The target is a DUF2249 domain-containing protein from an unclassified Methanimicrococcus, and the sequence used may represent one domain of it. The site of interest spans strands and loops, where hydrophobic side chains lie among charged ones. The binder is a 120-residue nanobody, numbered sequentially along its chain.

Target sequence: MTEQKIFVELDQNGIKSNFEIDLSKLKTAGDILKELKINEETALLFFKEKPIPFDEKMEKIIEETGIENIHDGDFRILKVIFDE

Starting nanobody: QVKLQQSGGGLVQPGGSLRLSCAASESISGVLMMGWYRQAPGNQRELVATIQLGVGIKYADSVKGRFTISRDNAKNTVYLQMNNLEPGDTAVYYCNLVTRVGLREYEQYWGQGTQVTVSS

In silico complex, binder last:
């Protein structure tokens, strides 16, 4: 039974929003974007201020960092294409 | 503010090659992402290729094996080598650059666009 959550900050045009995602729904880091219905072609994904690849395994991130060391805002999305 | 100057487009026959250039007015050695997008009339702007710091290179499926993105940090320029061009590659190509300008603050810049036309 997976009850763990992560919190993701979305930065869109300088406006920051926070979302909660059930960790059980995430196989890769890119699944964060899928859960938020964000087009991965127009966004960058960060973990602890560093860009990460969308195909990076969430299990690997959790194992290497330790779930207790993952804090709100450690996962961030920056939208790079604005509507015009 | 970074300015992006594009060059290298034009008219080419199917099967031909073009190399697009996008020169930045400032250093690109520390940028988070550089990329190429394209837009044909009546269509949405779509990804062609990107380089992300610490992540690597990504291509749209429709261009894999034909297009190559690269960069030259000494010239502050990103390139798109386009080989075996097809009529479906006809579009305006835009370069894009994303930089970090402060703590959790990012800026992005777009080139002016370069027309590529593949026609017999």
């Amino acid at each position: 039974m997976t009850e763990q959550k992560i919190f993701v900050e979305l930065d869109q045009n300088g406006i920051k929003s926070n979302f909660e995602i059930d960790l059980s729904k995430l196989k890769t880091a890119g699944d964060i974007l899928k859960e938020l219905k964000i087009n991965e072609e127009t966004a960058l994904l960060f973990f602890k201020e560093k860009p990460i690849p969308f195909d990076e395994k969430m299990e690997k991130i959790i194992e290497e960092t330790g779930i207790e060391n993952i804090h709100d805002g450690d996962f961030r999305i920056l939208k790079v294409i604005f509507d015009e | 503010q970074v300015k992006l100057q594009q060059s290298g487009g034009g008219l080419v026959q199917p099967g031909g090659s073009l190399r697009l250039s996008c020169a930045a007015s400032e250093s690109i050695s520390g940028v988070l992402m550089m990329g190429w997008y394209r837009q044909a009339p009546g269509n949405q702007r779509e990804l062609v290729a990107t380089i992300q710091l610490g992540v690597g290179i990504k291509y749209a499926d429709s261009v894999k094996g034909r297009f190559t993105i690269s960069r030259d940090n000494a010239k502050n320029t990103v390139y798109l080598q386009m080989n075996n061009l097809e009529p479906g590659d006809t579009a305006v190509y835009y370069c894009n650059l994303v930089t970090r300008v402060g703590l959790r603050e990012y800026e992005q810049y777009w080139g002016q666009g370069t027309q590529v036309t593949v026609s017999s």

Initially, the binder's CDR1 and CDR2 rest on target Leu44, Phe46 and the stretch from Pro51 to Pro53. CDR3 reaches target Glu49, Arg76 and Leu78 to Phe82, while the framework meets target Glu41 and Ile81. All structures and effects on binding come from computational prediction, and none is measured. Each step mutates the working design, the best obtained up to that point, and is compared with it.

## Step 1: Q52I

In our computational screen, Q52I in CDR2 is predicted to strengthen binding. The original glutamine lies against target Leu44, and isoleucine keeps that contact while also reaching target Pro51. A branched hydrocarbon probably suits these nonpolar neighbours better than an amide does. Although binder Trp110 loses its contact with target Ile81, Q52I enters the working design.

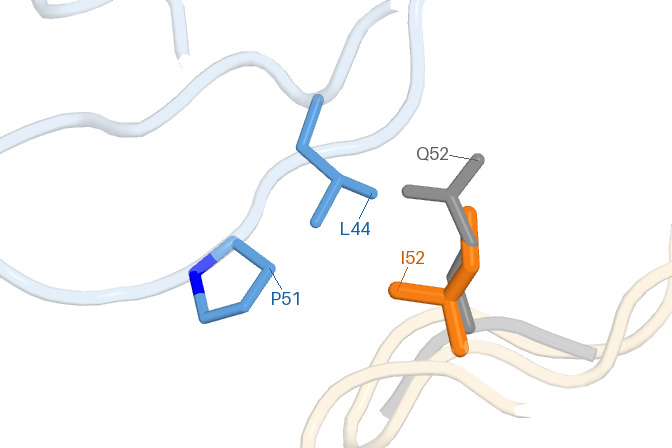
Q52I beside target Leu44 and Pro51, with the old side chain in gray, the new one in orange and target residues in blue. Here and below, any dashes link polar atoms that lie close in one sampled model; the text follows the consensus of the predictions, so the two can differ.

## Step 2: Y106R

The predicted outcome of Y106R in CDR3 is a large loss of target engagement. Tyrosine packs against target Phe46 and Leu78, whereas the arginine variant cannot be placed reliably. A positive charge near target Arg76 may be unfavorable, and the aromatic packing is also given up. Tyr106 stays.

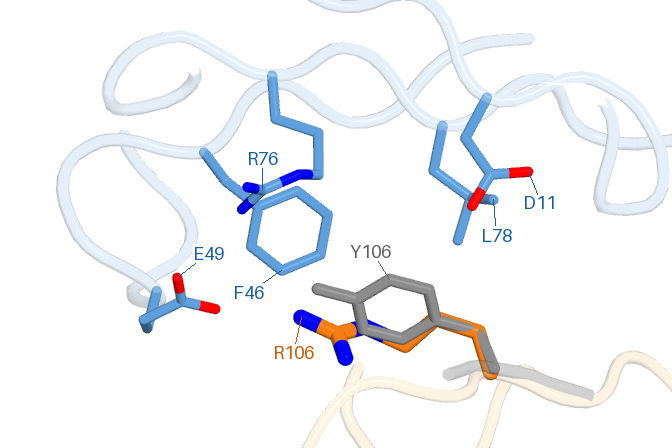
Y106R laid onto the earlier design's pose, with target Asp11, Phe46, Glu49, Arg76 and Leu78.

## Step 3: K58I

K58I in the binder's CDR2 weakens predicted binding. The lysine only grazes target Glu40 and Phe54, and the variant has no dependable pose. Such faint contacts explain little, though a long, positive side chain may suit this acidic edge better than a short, branched one. The mutation is discarded.

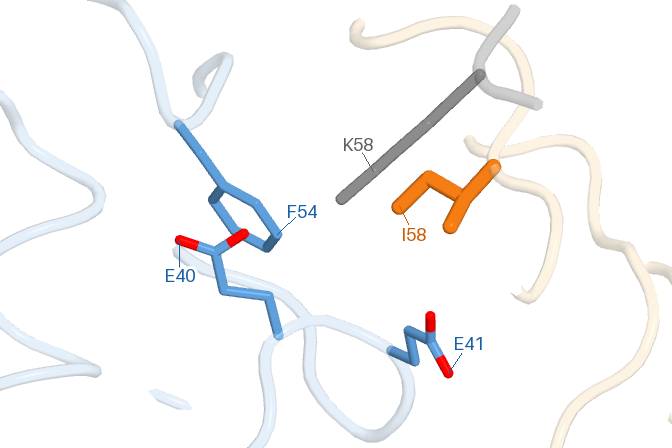
K58I with target Glu40, Glu41 and Phe54.

## Step 4: I52R/L53N/Q108M

Set against the working design, the I52R/L53N/Q108M variant is predicted to bind less well, and its placement is uncertain. In CDR2, a charge replaces the isoleucine lying on target Leu44 and Pro51, and an amide replaces a leucine that skims Pro51. In CDR3, methionine lacks the amide of Gln108, a residue that hydrogen-bonds to the backbone of target Lys79 and Ile81. Any of these could contribute, and none is kept.

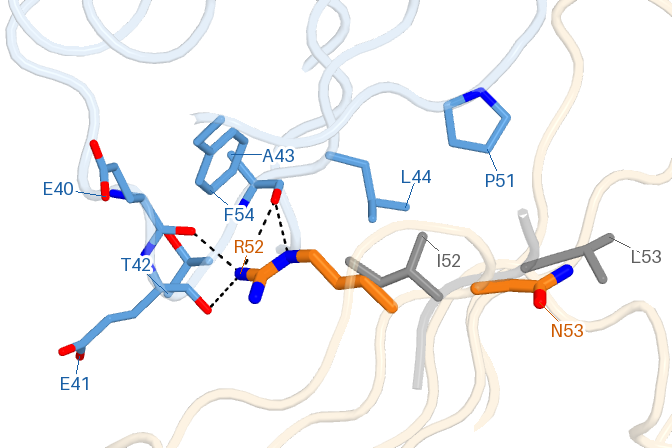
I52R and L53N with target Glu40 to Leu44, Pro51 and Phe54.

## Step 5: L32F/I52M/R104K

With L32F/I52M/R104K, predicted affinity falls far below that of the working design, and no credible complex emerges. The mutations alter the CDR1 contact with target Phe46, the CDR2 contact with target Leu44 and Pro51, and the CDR3 salt bridge to target Glu49. Each looks chemically conservative, yet each changes shape or reach. Their effects cannot be separated here, and all are dropped.

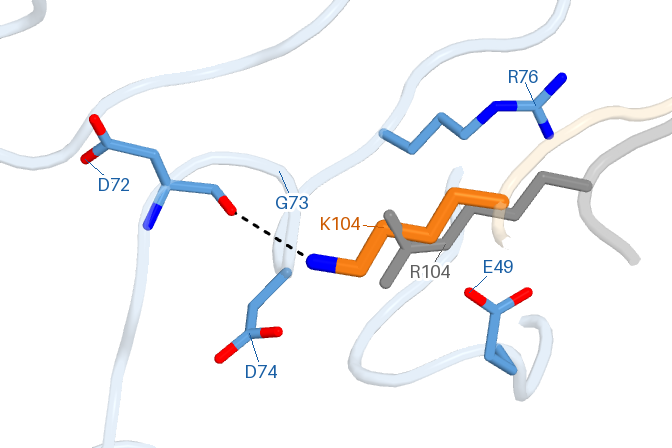
R104K with target Glu49, Asp72, Gly73, Asp74 and Arg76.

## Step 6: R104E

The screen predicts that R104E leaves binding about unchanged. This CDR3 arginine pairs with target Glu49 but sits near the like charge of target Arg76. Glutamate reverses the arrangement, pairing with Arg76 while approaching target Glu9 and Glu49. Binder Arg100 and Tyr106 also pick up a salt bridge and a hydrogen bond, respectively, to Glu49. The gains and penalties appear to cancel, and Arg104 remains.

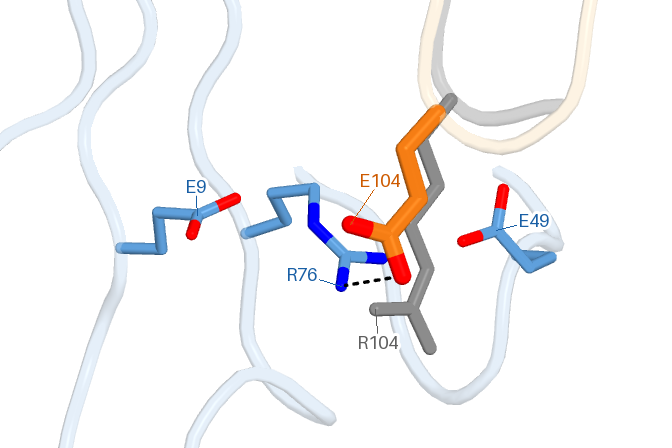
R104E with target Glu9, Glu49 and Arg76.

## Step 7: L32F

For L32F alone, the computed outcome is a loss of engagement. The CDR1 leucine rests on target Phe46, and the phenylalanine variant finds no convincing pose. The larger, rigid ring may fit this space poorly. L32F is rejected, and it may account for part of the loss in step 5.

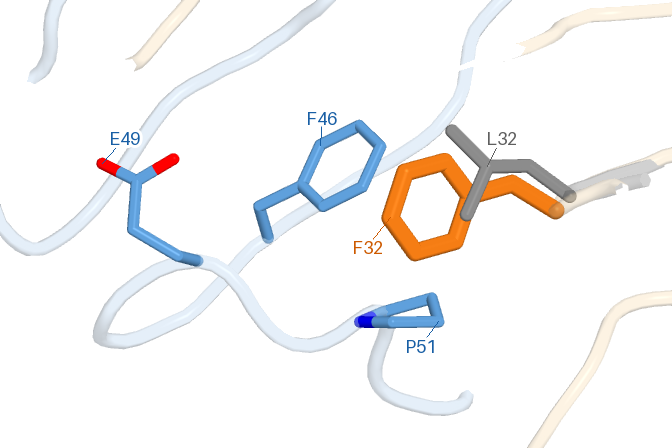
L32F with target Phe46, Glu49 and Pro51.

## Step 8: V55G/K58N

V55G/K58N in CDR2 greatly weakens modelled binding and leaves the complex poorly defined. Glycine removes the valine side chain that covers target Pro51, Ile52 and Pro53, and probably loosens the loop. Asparagine removes the positive charge near target Glu40. Lost hydrophobic packing is a plausible cause, but position 58 has already proved sensitive by itself. Neither mutation is retained.

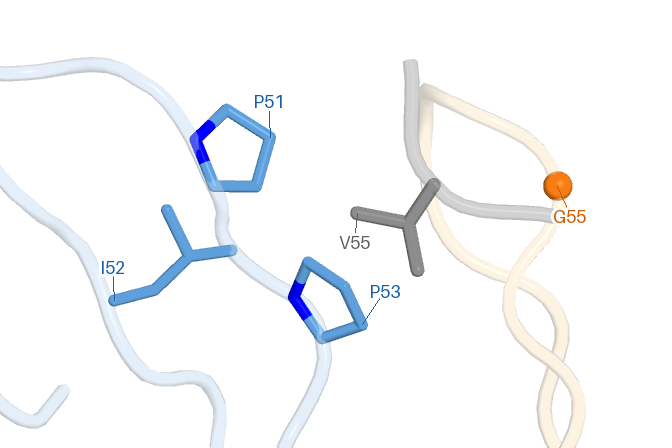
V55G with target Pro51, Ile52 and Pro53.

## Step 9: Y106E

Compared with the working design, the Y106E variant shows far superior predicted binding. Glutamate preserves the tyrosine's packing on target Phe46 and Leu78 and adds a salt bridge to target Arg76, despite the nearby acidic Asp11 and Glu49. Binder Arg104 gains a salt bridge to target Glu9 and a hydrogen bond to the backbone of target Gly73, and binder Trp110 returns to target Ile81.

Together with step 2, this suggests that position 106 responds chiefly to the charge of Arg76, and that an aromatic ring is dispensable. Y106E is carried forward.

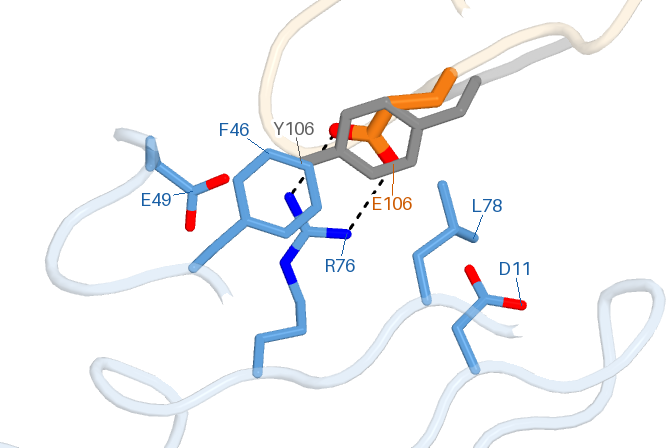
Y106E with target Asp11, Phe46, Glu49, Arg76 and Leu78.

## Step 10: R104L

Predicted affinity is sharply diminished by R104L. Leucine still lies against target Glu49 and Arg76, but forfeits the salt bridges to target Glu9 and Glu49 and the hydrogen bond to Gly73. Removing the repulsion from Arg76 evidently does not compensate. Unlike the glutamate of step 6, leucine offers no alternative ion pair, which may explain the difference. Arg104 is kept.

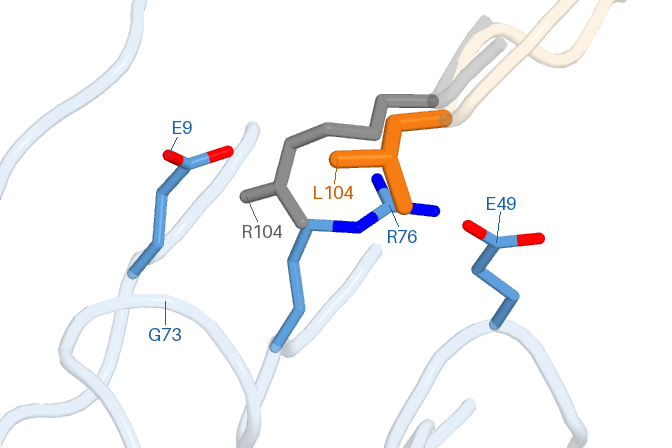
R104L with target Glu9, Glu49, Gly73 and Arg76.

## Step 11: L53Y

In the screen, L53Y is predicted to make little difference to binding. Both leucine and tyrosine merely brush target Pro51, so this CDR2 position seems peripheral. Packing of binder Arg104 on target Glu49 and of binder Glu106 on target Phe46 lapses without evident net cost. The working design keeps Leu53.

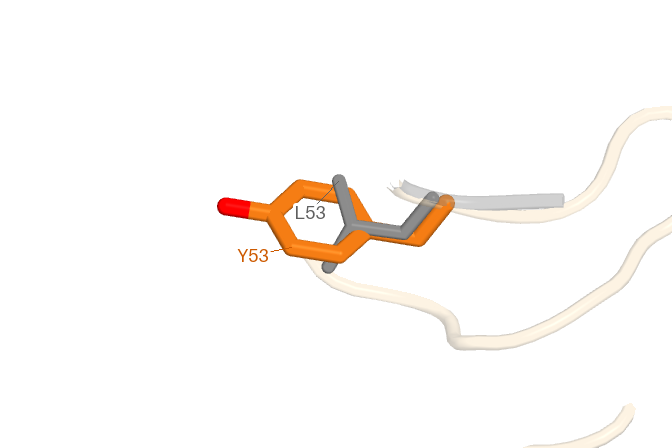
L53Y, with no target residue close enough to be drawn.

## Step 12: K58R/V98I

The computed outcome of K58R/V98I is improved engagement. Where lysine made only glancing contact, Arg58 hydrogen-bonds to the backbone of target Glu40 and Ala43 and packs against target Phe54. In CDR3, the valine's contact with target Leu44 gives way to lighter isoleucine contacts with Leu44, Leu78 and Val80. The guanidinium group, a versatile hydrogen-bond donor, offers the likelier explanation, but neither mutation is tested alone. Both are adopted.

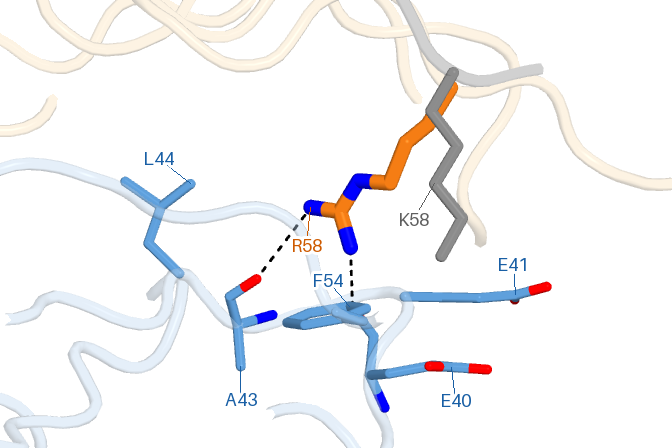
K58R with target Glu40, Glu41, Ala43, Leu44 and Phe54.

## Step 13: G54Y/T99I/R100Q

G54Y/T99I/R100Q in the binder strengthens predicted binding. In CDR2, a glycine with no stable contact becomes a tyrosine lying on target Lys50 and Pro51, while binder Leu32 and Ile52 lose touch with that proline. In CDR3, position 99 makes no lasting contact before or after. Gln100 gives up the arginine's hydrogen bond to the backbone of target Glu49, but also its repulsion from target Arg76. New packing and reduced repulsion may both help, and all three mutations are carried forward together.

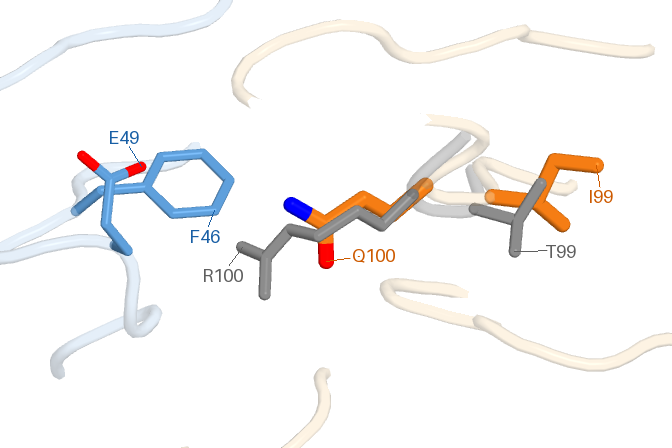
R100Q and T99I with target Phe46 and Glu49.

## Step 14: R58M/R104Y

Against the working design, the R58M/R104Y variant is inferior in modelled binding. Met58 packs on target Glu41 and Phe54 but loses the hydrogen bond to the Glu40 backbone. Tyr104 stays against target Glu49 and Arg76, yet lacks the arginine's salt bridges and its bond to Gly73. Binder Arg45, in the framework, also loses its salt bridge to target Asp83. Packing seems a poor substitute for these polar contacts, though the loss cannot be apportioned. Both arginines stay.

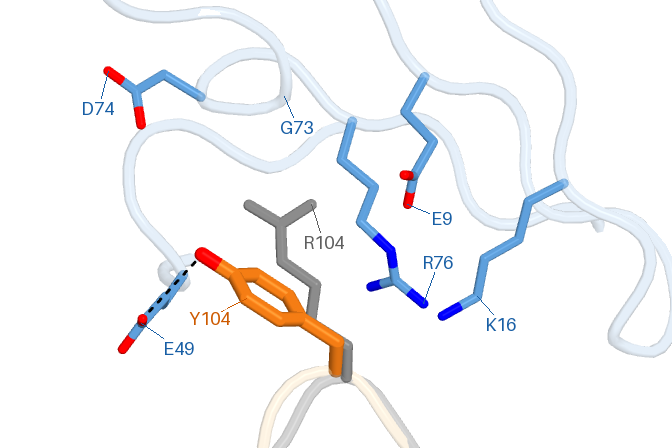
R104Y with target Glu9, Lys16, Glu49, Gly73, Asp74 and Arg76.

## Step 15: L53I/N96F

Under L53I/N96F, expected affinity drops steeply. Ile53 in CDR2 settles more firmly on target Pro51, and position 96 in CDR3 trades a faint contact with target Val80 for packing on Phe82. However, binder Leu32 moves from target Phe46 to Leu44, binder Ile52 leaves Leu44, and framework Tyr37 loses its hydrogen bond to the target Glu41 backbone. The bulky phenylalanine may shift the whole interface, although its effect is not isolated. The pair is discarded.

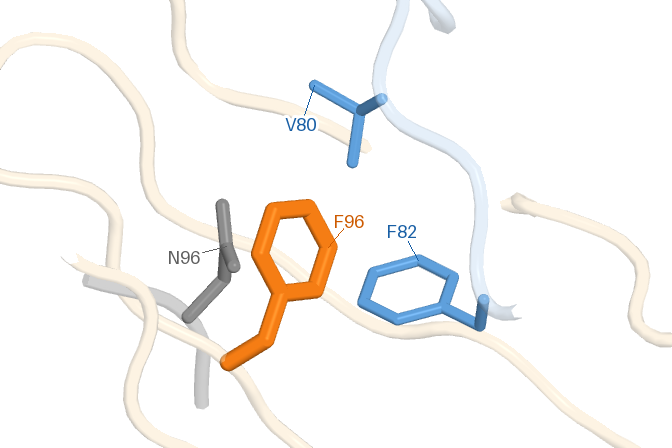
N96F with target Val80 and Phe82.

## Step 16: R104I

The screen predicts that R104I weakens binding severely. Of the arginine's contacts, isoleucine retains only packing on target Arg76, and binder Arg45 again parts from target Asp83. New contacts of binder Leu32 with target Pro51 and binder Tyr37 with target Val80 do not compensate. As with leucine, a hydrocarbon appears ill suited to this charged patch, and the mutation is rejected.

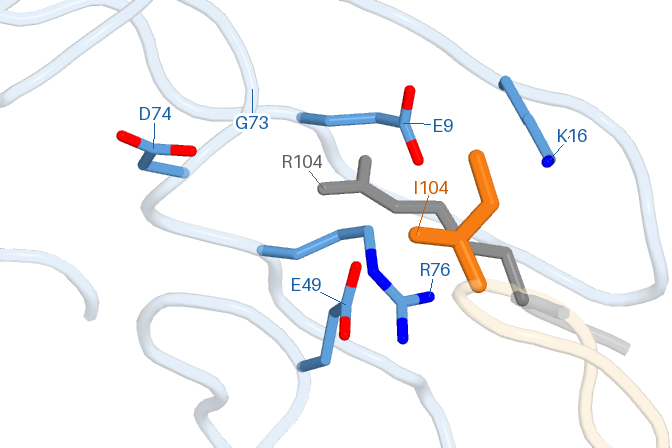
R104I with target Glu9, Lys16, Glu49, Gly73, Asp74 and Arg76.

## The final design and the target's preferences

The best design is that of step 13, carrying Q52I/G54Y/K58R/V98I/T99I/R100Q/Y106E. Its interface is modelled with confidence, and its predicted binding is far better than that of the starting nanobody.

Final nanobody: QVKLQQSGGGLVQPGGSLRLSCAASESISGVLMMGWYRQAPGNQRELVATIILYVGIRYADSVKGRFTISRDNAKNTVYLQMNNLEPGDTAVYYCNLIIQVGLREEEQYWGQGTQVTVSS

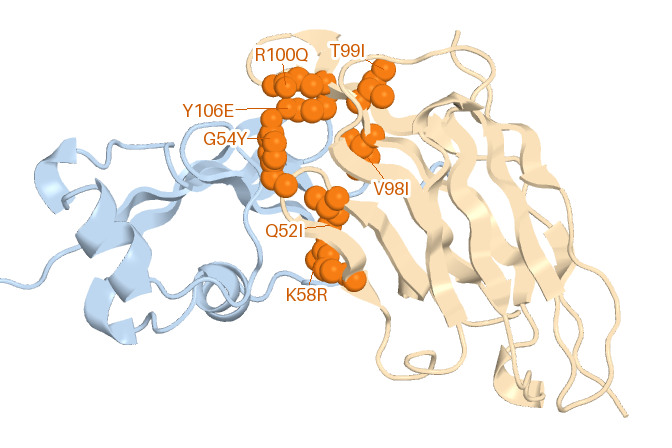
The whole final complex, with the target in pale blue, the binder in pale orange and side chains that differ from the start as orange spheres.

The predictions favor complementary charges in CDR3, with glutamate at binder position 106 facing target Arg76 and arginine at 104 bridging target Glu9 and Glu49. On the hydrophobic surface, they favor moderately sized aliphatic residues: Leu32 on target Phe46, Ile52 on target Leu44, and Val55 across target Pro51 to Pro53. Binder Tyr54 on target Lys50 and Pro51, and binder Arg58 at the target Glu40 backbone, also appear suitable, though each arrives with other mutations. Binder Gln108 and framework Tyr37, Arg45 and Trp110 complete the interface, mainly along target Lys79 to Asp83.

The models disfavor arginine at binder position 106, uncharged residues at 104, phenylalanine at 32 and isoleucine at 58. On evidence from combined mutations only, they also argue against removing the side chain at 55 or adding bulk at 96. Extra packing is most promising where it leaves the existing salt bridges and backbone hydrogen bonds intact.